Substitutions in an antibody Fv against the NEAT domain of IsdC

The target was the NEAT domain of Staphylococcus aureus iron-regulated surface determinant protein C (IsdC): ADSGTLNYEVYKYNTNDTSIANDYFNKPAKYIKKNGKLYVQITVNHSHWITGMSIEGHKENIISKNTAKDERTSEFEVSKLNGKIDGKIDVYIDEKVNGKPFKYDHHYNITYKFNGPTDVAG

The starting binder was this antibody Fv: VH: QVQLQQSGPRLVRPSQTLSLTCAISGDSDSNKLYYWSWIRQSPSRGLEWLGRTSLVELSANKYAVSVESRITVNPDTSRNQFTLQLNSVTPEDTALYYCARAESTFDRIKPFDYWGQGTLVTVSS VL: QSALTQPASVSGSPGQSITISCTGTSSDILSQVKVHWYQQHPDKAPKVLLYEVSKRASGVSSRFSGSKSGNTASLTISGLQAEDQADYHCQSVTKSNLLVFGGGTKLTVL

A model of the two together, with the target as the first chain:
């Protein structure tokens, strides 16, 4: 098939340990094969906190936003739909909490573990 | 330094709602994320994490599977506190209840570094 | 039954070394071995002892050490002292980021 759903998890970089970041990644993803290339479409929640994402050095291509749910869906070219692929996320929060400033600014390496259909070549 | 002060009733009748409050005093770091949890302890089950909330991330709640149909943990940012509501209690909910703080990062879970004083709640007719 | 298994009790004499194990017993836990350890004296809340397997919390004596092999984390207390008599709890996380404690181990210093 040229498209379908894609099960995945987000691990701490270079481990098999689930990352806290995994909670911000909605499941499942989608995959699309087009023009001889593989793409994944990933929806994140808390979109205004997650200010950037990349997979295999490819920056996200934002294809839709749902402002009411604070979600966005981004597309990434990938080399495969099964196995581990490294990526990065940027997290930036600059808000007041109970009248006091709160600032969080961190960049994370993460590992995606994709469990795609076995009959779709990576 | 942070302190957690618990309040709420110590006796609850079966089928009622157990409600506890955890008031937070002192300053947490303004550049770190924290999760605020309820944990209970009984001789038969040991320590049992029930659920958590955030005072920054309003939809960050997570609950243990064993109680998820009955539990709500509510943040109250304006009062710097959070609450536990556990519905439809039975005598098996009798336990020593703690609130506790843990730093969160986007890649790992840190240990609980501050705990409340504990509240022994008895569920009995 | 907890998805993290600890012995119910362990004992030792002053000056000896003892080890408390914490073993993941389900597939949901087995790969999640970033274990934290807590010490709890009677009528007190638990206190962080070790985190992330082997890192000591501030102020914790080097007599306390941690390690991991396979699906089992271990807490070792060397030079056992009377004040080490307490309950010890391990804690980890499931693949869906739910927190789990072990059943606890009562340490008796003889």
């Amino acid at each position: 098939a040229d498209s379908g759903t894609l099960n995945y998890e987000v691990y701490k970089y270079n481990t098999n340990d689930t990352s806290i970041a995994n909670d911000y990644f909605n499941k499942p993803a989608k995959y699309i094969k087009k023009n001889g290339k593989l793409y994944v479409q990933i929806t994140v929640n808390h979109s205004h906190w997650i200010t950037g994402m990349s997979i295999e050095g490819h920056k996200e291509n934002i294809i839709s936003k749902n402002t009411a749910k604070d979600e966005r869906t981004s597309e990434f070219e990938v080399s495969k739909l099964n196995g581990k692929i490294d990526g990065k996320i940027d997290v930036y929060i600059d808000e007041k909490v109970n009248g006091k400033p709160f600032k969080y600014d961190h960049h994370y390496n993460i590992t995606y573990k994709f469990n795609g259909p076995t009959d779709v070549a990576g | 330094q942070v302190q957690l002060q618990q309040s709420g009733p110590r006796l609850v009748r079966p089928s009622q709602t157990l409600s506890l409050t955890c008031a937070i005093s002192g300053d947490s770091d303004s550049n770190k994320l924290y999760y605020w949890s309820w944990i209970r302890q009984s001789p038969s089950r040991g320590l049992e994490w029930l659920g958590r909330t955030s005072l920054v991330e309003l939809s960050a709640n997570k609950y243990a599977v064993s109680v998820e149909s009955r539990i709500t943990v509510n943040p109250d940012t304006s009062r710097n506190q959070f609450t536990l509501q556990l519905n439809s209690v039975t005598p098996e909910d009798t336990a020593l209840y703690y609130c506790a703080r843990a730093e969160s990062t986007f890649d790992r879970i840190k240990p609980f570094d501050y705990w409340g004083q504990g509240t022994l709640v008895t569920v009995s007719s | 039954q907890s998805a993290l298994t600890q012995p119910a009790s362990v004992s030792g004499s002053p000056g000896q070394s003892i080890t408390i194990s914490c073993t993941g017993t389900s597939s949901d836990i087995l790969s999640q071995v970033k274990v934290h350890w807590y010490q709890q004296h009677p009528d007190k809340a638990p206190k962080v002892l070790l985190y992330e397997v082997s890192k000591r919390a501030s102020g914790v004596s080097s007599r306390f050490s941690g390690s991991k092999s396979g699906n089992t984390a271990s807490l070792t207390i060397s030079g056992l002292q009377a004040e080490d008599q307490a309950d010890y709890h391990c804690q980890s996380v499931t693949k869906s980021n739910l927190l789990v404690f072990g059943g606890g181990t009562k340490l008796t210093v003889l």

The site had an aromatic patch, including target Y24, W49, F102, Y104 and Y108, that met the VH loops, with VH F106 reaching most of those rings. VL met a more polar stretch, from target D17 to D23. Binder residues are marked VH or VL, and numbering is sequential along each chain. All structures and binding outcomes here were computed rather than measured. Each candidate was built on and compared with the baseline, the best design up to that point.

Candidate 1 combined VH R108D in CDR-H3 with VL V33S in CDR-L1. The arginine had grazed target K12 and I20, and the valine had brushed target D17. For binding to the target, the pair was predicted to be beneficial, and it entered the baseline. VH D108 formed a salt bridge with target K12, while VL S33 hydrogen-bonded to target D17. Reversing a positive charge beside a lysine and offering a hydroxyl to an aspartate could each have helped.

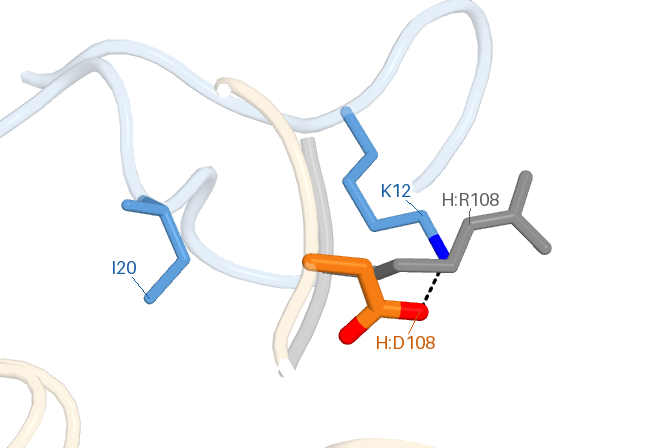
VH R108D beside target K12 and I20, with the old side chain gray, the new one orange and target residues blue. These views use one predicted model apiece and draw its polar contacts as dashes; only those that persist from model to model count as bonds in the text.

Candidate 2 carried VH S30L (CDR-H1), VH V56F (CDR-H2) and VL K95R (CDR-L3). The serine had shared a backbone hydrogen bond with target K103, the valine had rested on target W49 and F102, and the lysine had skimmed target E9, T18 and N22. The set was computed to be binding-neutral and was not kept. VL R95 gained a salt bridge to target E9, but hydrogen bonds to target K103 and Y24 were lost, so gains and losses may have cancelled.

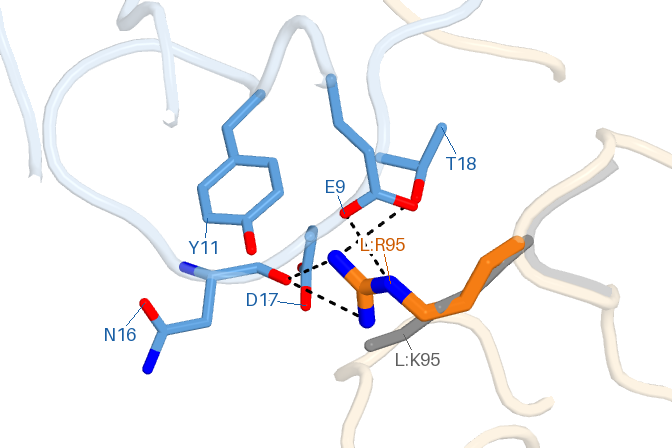
VL K95R with target E9, Y11, N16, D17 and T18.

Candidate 3 made one substitution, VH E57D in CDR-H2. The glutamate had hydrogen-bonded to target Y24 and H46 and lain against both, as well as W49. With VH E57D, the binder's modelled hold tightened greatly, and this became the baseline. The aspartate kept both hydrogen bonds but no longer pressed on target Y24. One methylene shorter, it perhaps fitted the same charge in with less crowding, though the contacts alone did not explain so large a gain.

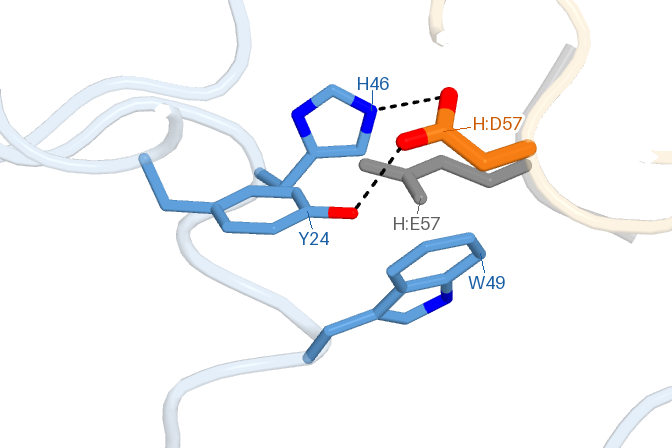
VH E57D among target Y24, H46 and W49.

Candidate 4 introduced VH N31D in CDR-H1, where the asparagine had only glancing contact with target F102, K103, Y104 and H106. With this substitution, engagement was expected to be preserved, and the baseline stood. The aspartate was just as loosely involved, probably too peripheral for its charge to matter.

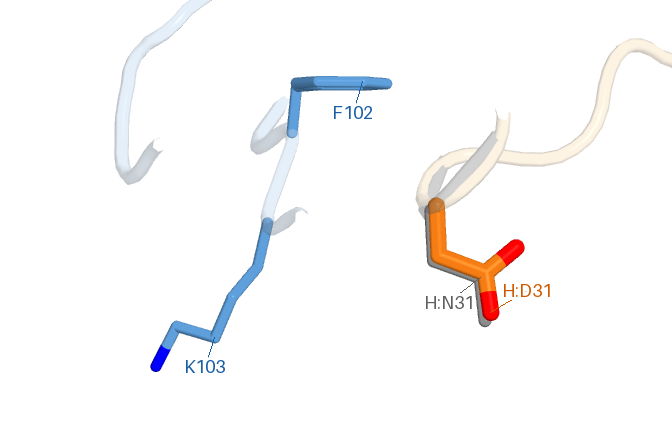
VH N31D near target F102 and K103.

Candidate 5 joined VH S59E, VH D108W and VL K95L. The serine had lain lightly by target H46, the aspartate had paired with target K12, and the lysine had hydrogen-bonded to target Y11, N16 and T18. Carrying these, the Fv was predicted to be a weaker binder than the baseline. VH E59 remained marginal, VH W108 lay against target K12 and D17 without a salt bridge, and VL L95 lost the lysine's hydrogen bonds. Hydrophobic side chains seemed a poor exchange on this polar surface.

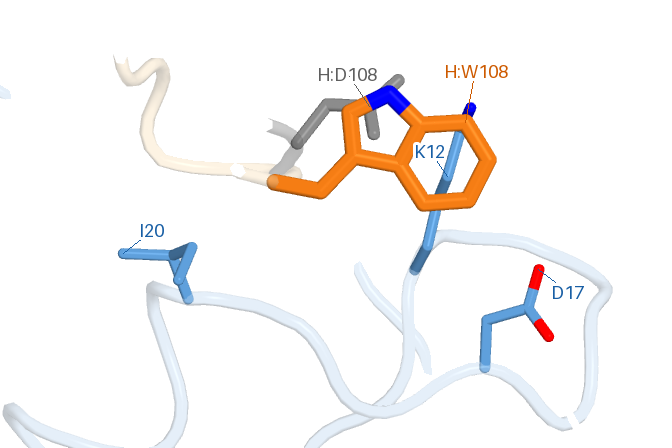
VH D108W with target K12, D17 and I20.

Candidate 6 comprised VH D57H, VH D107Y and VL Q32H. VH D57 had bonded to target Y24 and H46, VH D107 had leaned on target Y108, and VL Q32 had contacted target T15 through D17. The computed call was that binding went sharply down. VH H57 kept both hydrogen bonds and VH Y107 added contacts, but VL H32 lost the glutamine's bonds, and VH F106 lost its bond to target S19. The bulkier VH residues may have displaced their neighbours.

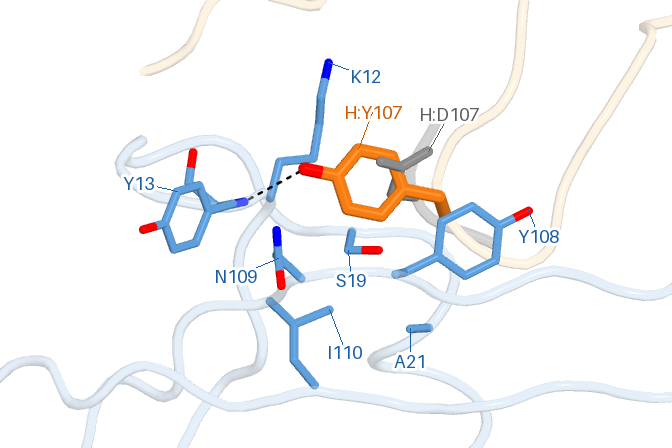
VH D107Y with nearby target residues, including K12, Y13, Y108 and I110.

Candidate 7 brought together VH L33M, VL S31R and VL K95R. The leucine had sat against target F102 and Y104, the serine had grazed target D17, and the lysine had bonded to target Y11, N16 and T18. For predicted binding, the combination was detrimental. VH M33 additionally reached target W49, and both arginines formed salt bridges with target E9. These contacts did not explain the decline, although the arginines may have competed for one carboxylate.

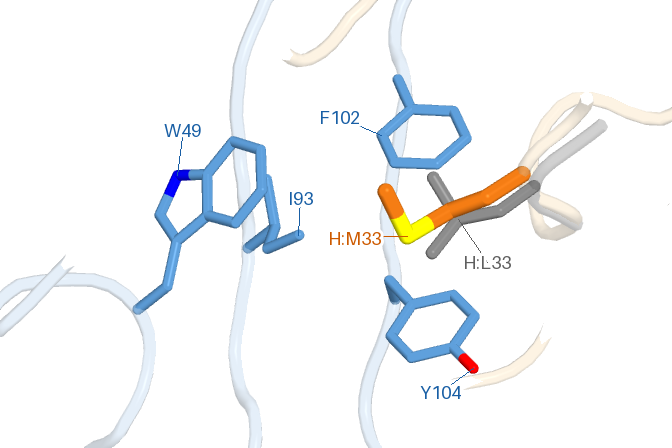
VH L33M against target W49, I93, F102 and Y104.

Candidate 8 contained VH S30L, VH L33V and VH F106W. The serine had bonded to the backbone of target K103, the leucine had touched target F102 and Y104, and the phenylalanine had nestled among target A21, Y24, V91, Y104 and Y108. The set was a large predicted loss for binding. Those contacts all survived, and VH W106 also reached target I50 and I89. The larger ring may have overfilled its pocket, but it was never tested alone.

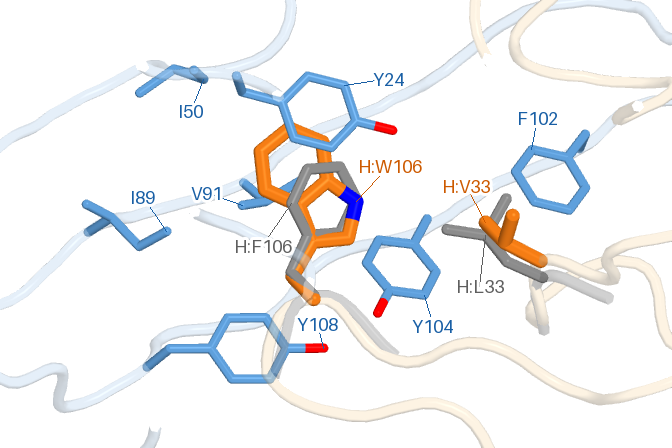
VH F106W and VH L33V with target Y24, I50, I89, V91, F102, Y104 and Y108.

Candidate 9 carried VH N31E, VH R52E and VH D57F. The asparagine had skirted target F102 and its neighbours, the arginine by now only brushed target I20, and the aspartate had bonded to target Y24 and H46. With these substitutions, the modelled hold loosened greatly. VH E31 stayed peripheral, VH E52 had no stable contact, and VH F57 lay against target W49 and I93. Its ring could not replace the aspartate's hydrogen bonds, which plausibly contributed.

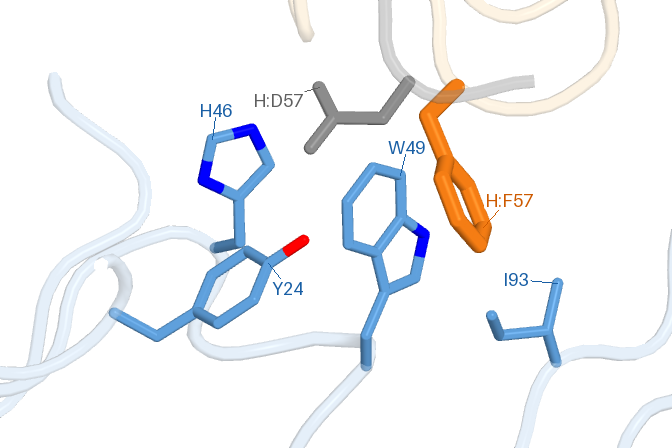
VH D57F among target Y24, H46, W49 and I93.

Candidate 10 combined VH K32S, VH L33A and VH D107E. The lysine had skimmed target F102, the leucine had rested on target F102 and Y104, and the aspartate had touched target Y108. Once the binder took these on, its predicted engagement was preserved, and the baseline stayed. VH S32 remained marginal and VH A33 gave up most of the leucine's packing. VH E107 added contact with target K12 and a backbone bond to target I20, possibly compensating.

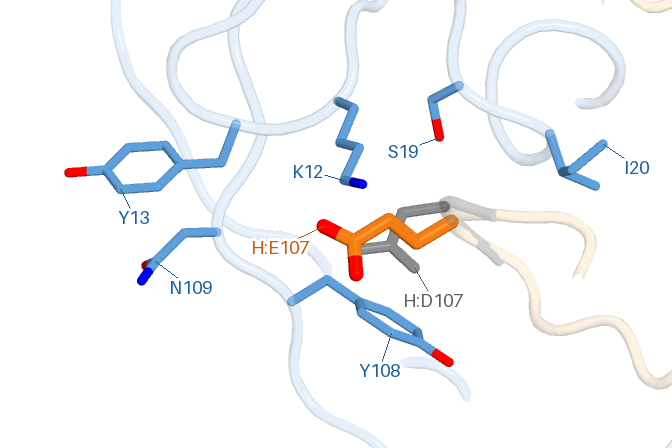
VH D107E with surrounding target residues, including K12, I20 and Y108.

Candidate 11 introduced VH I109Q, VL K34D and VL N97S. The isoleucine and asparagine had both touched target I20, while the lysine and asparagine had bonded to the target backbone at T18 and S19, respectively. Carrying these, the Fv was predicted to be a far weaker binder than the baseline. VH Q109 still met target I20, and VL S97 bonded to target D23. VL D34 paired with target K12 but sat near target D17, which lost its bonds to VL S33. Repulsion between the aspartates was one plausible cause.

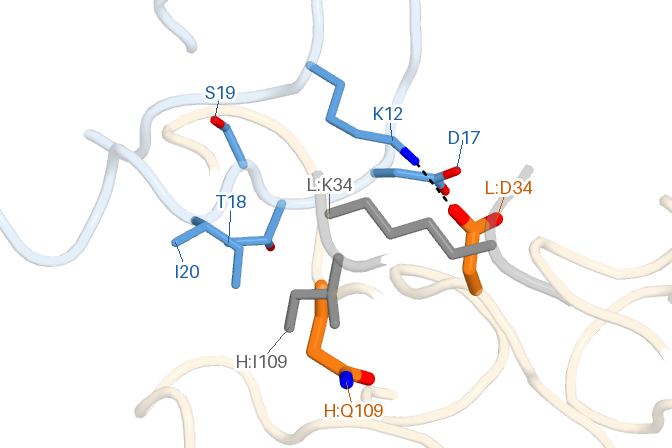
VL K34D and VH I109Q with target K12 and D17 through I20.

Candidate 12 joined VH N31T, VH S104Y and VL Q32D. The asparagine had lain loosely near target F102, the serine had grazed target I20 and Y104, and the glutamine had contacted target T15 through D17. The computed call was that binding went up, and all three entered the baseline. VH T31 remained peripheral, VH Y104 settled against target I20, and VL D32 kept the bonds to target N16 and D17 despite the latter's like charge. Added packing may have outweighed that repulsion.

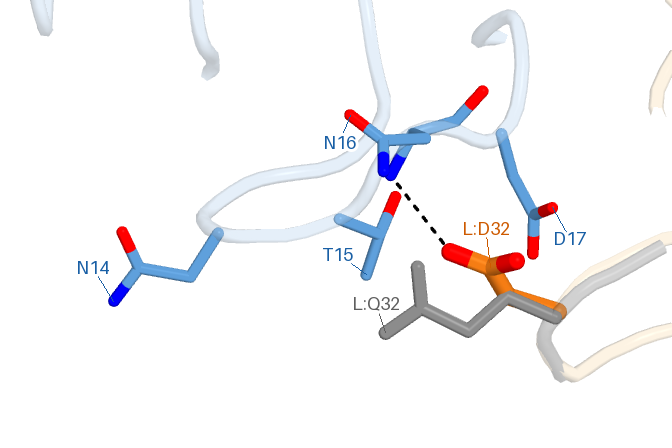
VL Q32D beside target N14, T15, N16 and D17.

Candidate 13 comprised VL S31H, VL D32M and VL K95R. The serine had bonded to target D17, the aspartate to target N16 and D17, and the lysine to target N16 and T18. For binding, the set was predicted to be slightly beneficial, and it was carried forward. VL H31 hydrogen-bonded to target D17 and T18, VL R95 formed a salt bridge with target E9, and VL M32 made no lasting contact. Relief of repulsion may have helped, offset by losses such as the bond from VH D57 to target Y24.

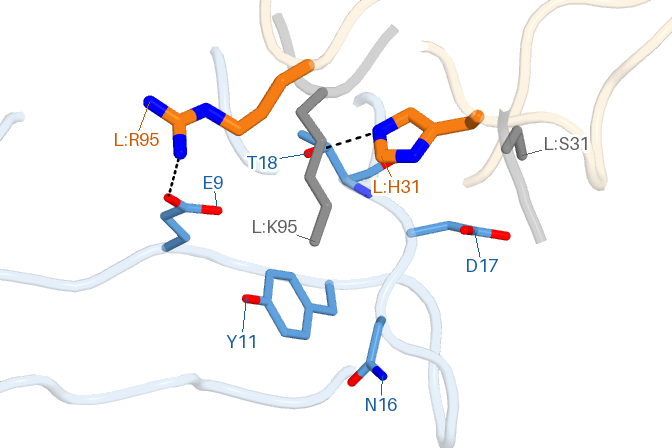
VL S31H and VL K95R with target E9, Y11, N16, D17 and T18.

Candidate 14 paired VH T105L with VL N97T. The threonine had leaned on target Y108, while the asparagine had touched target I20 and bonded to target S19 and D23. The pair was a modelled loss for binding. Both new residues kept the packing, but VL T97 made neither hydrogen bond, a possible source of the decline.

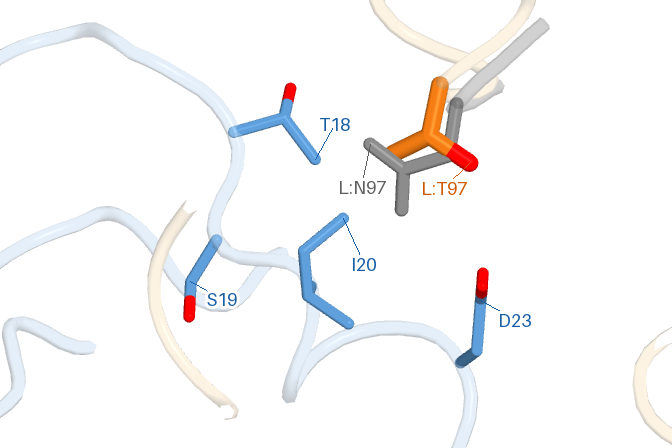
VL N97T near target T18, S19, I20 and D23.

Candidate 15 contained VH T31S, VH D107Q and VL N97S. The threonine had brushed target F102 and its neighbours, the aspartate had contacted target K12, I20 and Y108, and the asparagine had met target S19, I20 and D23. With these, the predicted hold loosened. VH S31 stayed marginal, VL S97 kept only the bond to target D23, and VH Q107 lost contact with target K12. Removing a negative charge near that lysine may have been costly.

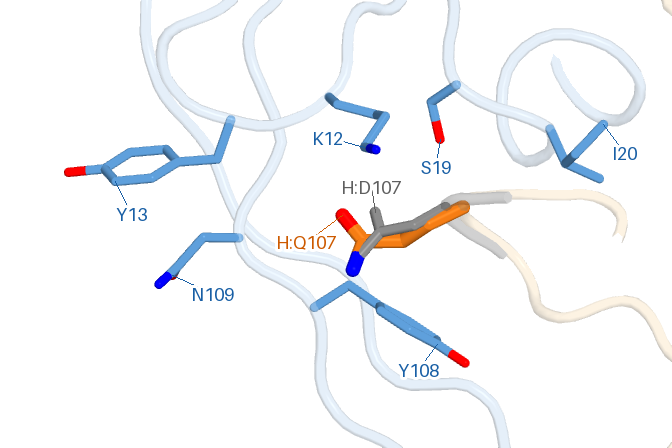
VH D107Q with neighbouring target residues, including K12, I20 and Y108.

Candidate 16 made VL N97S alone, replacing the same asparagine at target S19, I20 and D23. With the serine in place, engagement was expected to be preserved, and the baseline was retained. VL S97 kept just the hydrogen bond to target D23, which apparently sufficed. This suggested that candidate 15 had suffered from its VH substitutions, or from the combination.

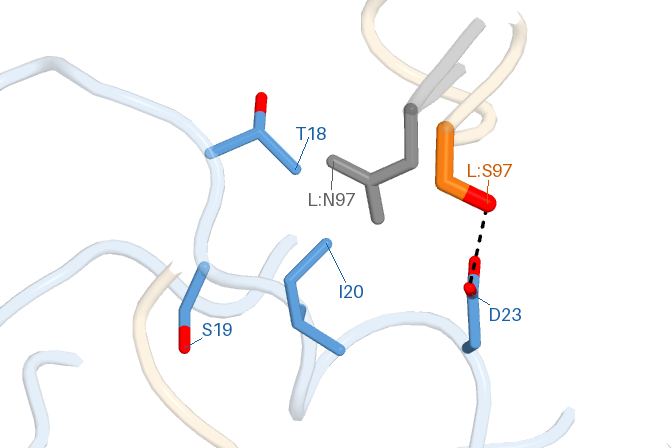
VL N97S near target T18, S19, I20 and D23.

The best design overall was candidate 13, predicted to bind far better than the start, with a confidently modelled interface. It differed by N31T, E57D, S104Y and R108D in VH, and by S31H, Q32M, V33S and K95R in VL.

Its sequence was: VH: QVQLQQSGPRLVRPSQTLSLTCAISGDSDSTKLYYWSWIRQSPSRGLEWLGRTSLVDLSANKYAVSVESRITVNPDTSRNQFTLQLNSVTPEDTALYYCARAEYTFDDIKPFDYWGQGTLVTVSS VL: QSALTQPASVSGSPGQSITISCTGTSSDILHMSKVHWYQQHPDKAPKVLLYEVSKRASGVSSRFSGSKSGNTASLTISGLQAEDQADYHCQSVTRSNLLVFGGGTKLTVL

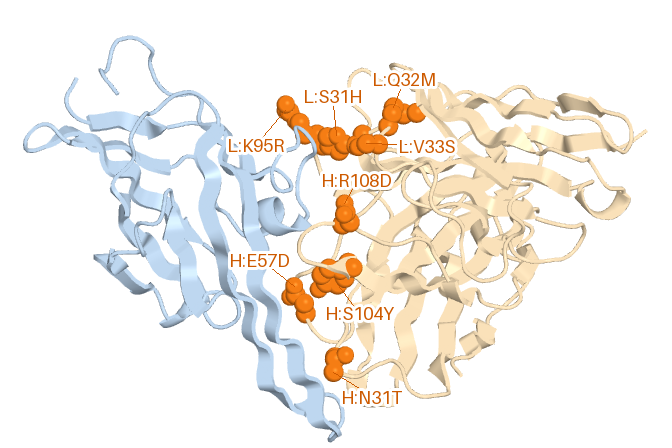
The final complex, with the target pale blue, the binder pale orange and side chains that differ from the start as orange spheres.

The predictions favored a closely fitted hydrophobic core, with VH F106 among target Y24, W49, V91 and Y108, VH L33 and VH V56 on target F102, and VH I109 on target I20. The clearest single preference was for a short acidic side chain at VH 57, beside target H46. Evidence from combined substitutions supported acids at VH 107 and VH 108 near target K12, and hydrogen-bond donors at VL 31, VL 33 and VL 34 facing target D17 and T18. Lysine or arginine suited VL 95 near target E9, and asparagine or serine suited VL 97 at target D23.

The predictions disfavored combinations that put a ring at VH 57, enlarged VH F106, removed an acid near target K12 or placed one at VL 34. Extra contacts alone were a poor guide: the favored designs matched side-chain size to the aromatic patch, and charge and hydrogen bonding to its polar rim.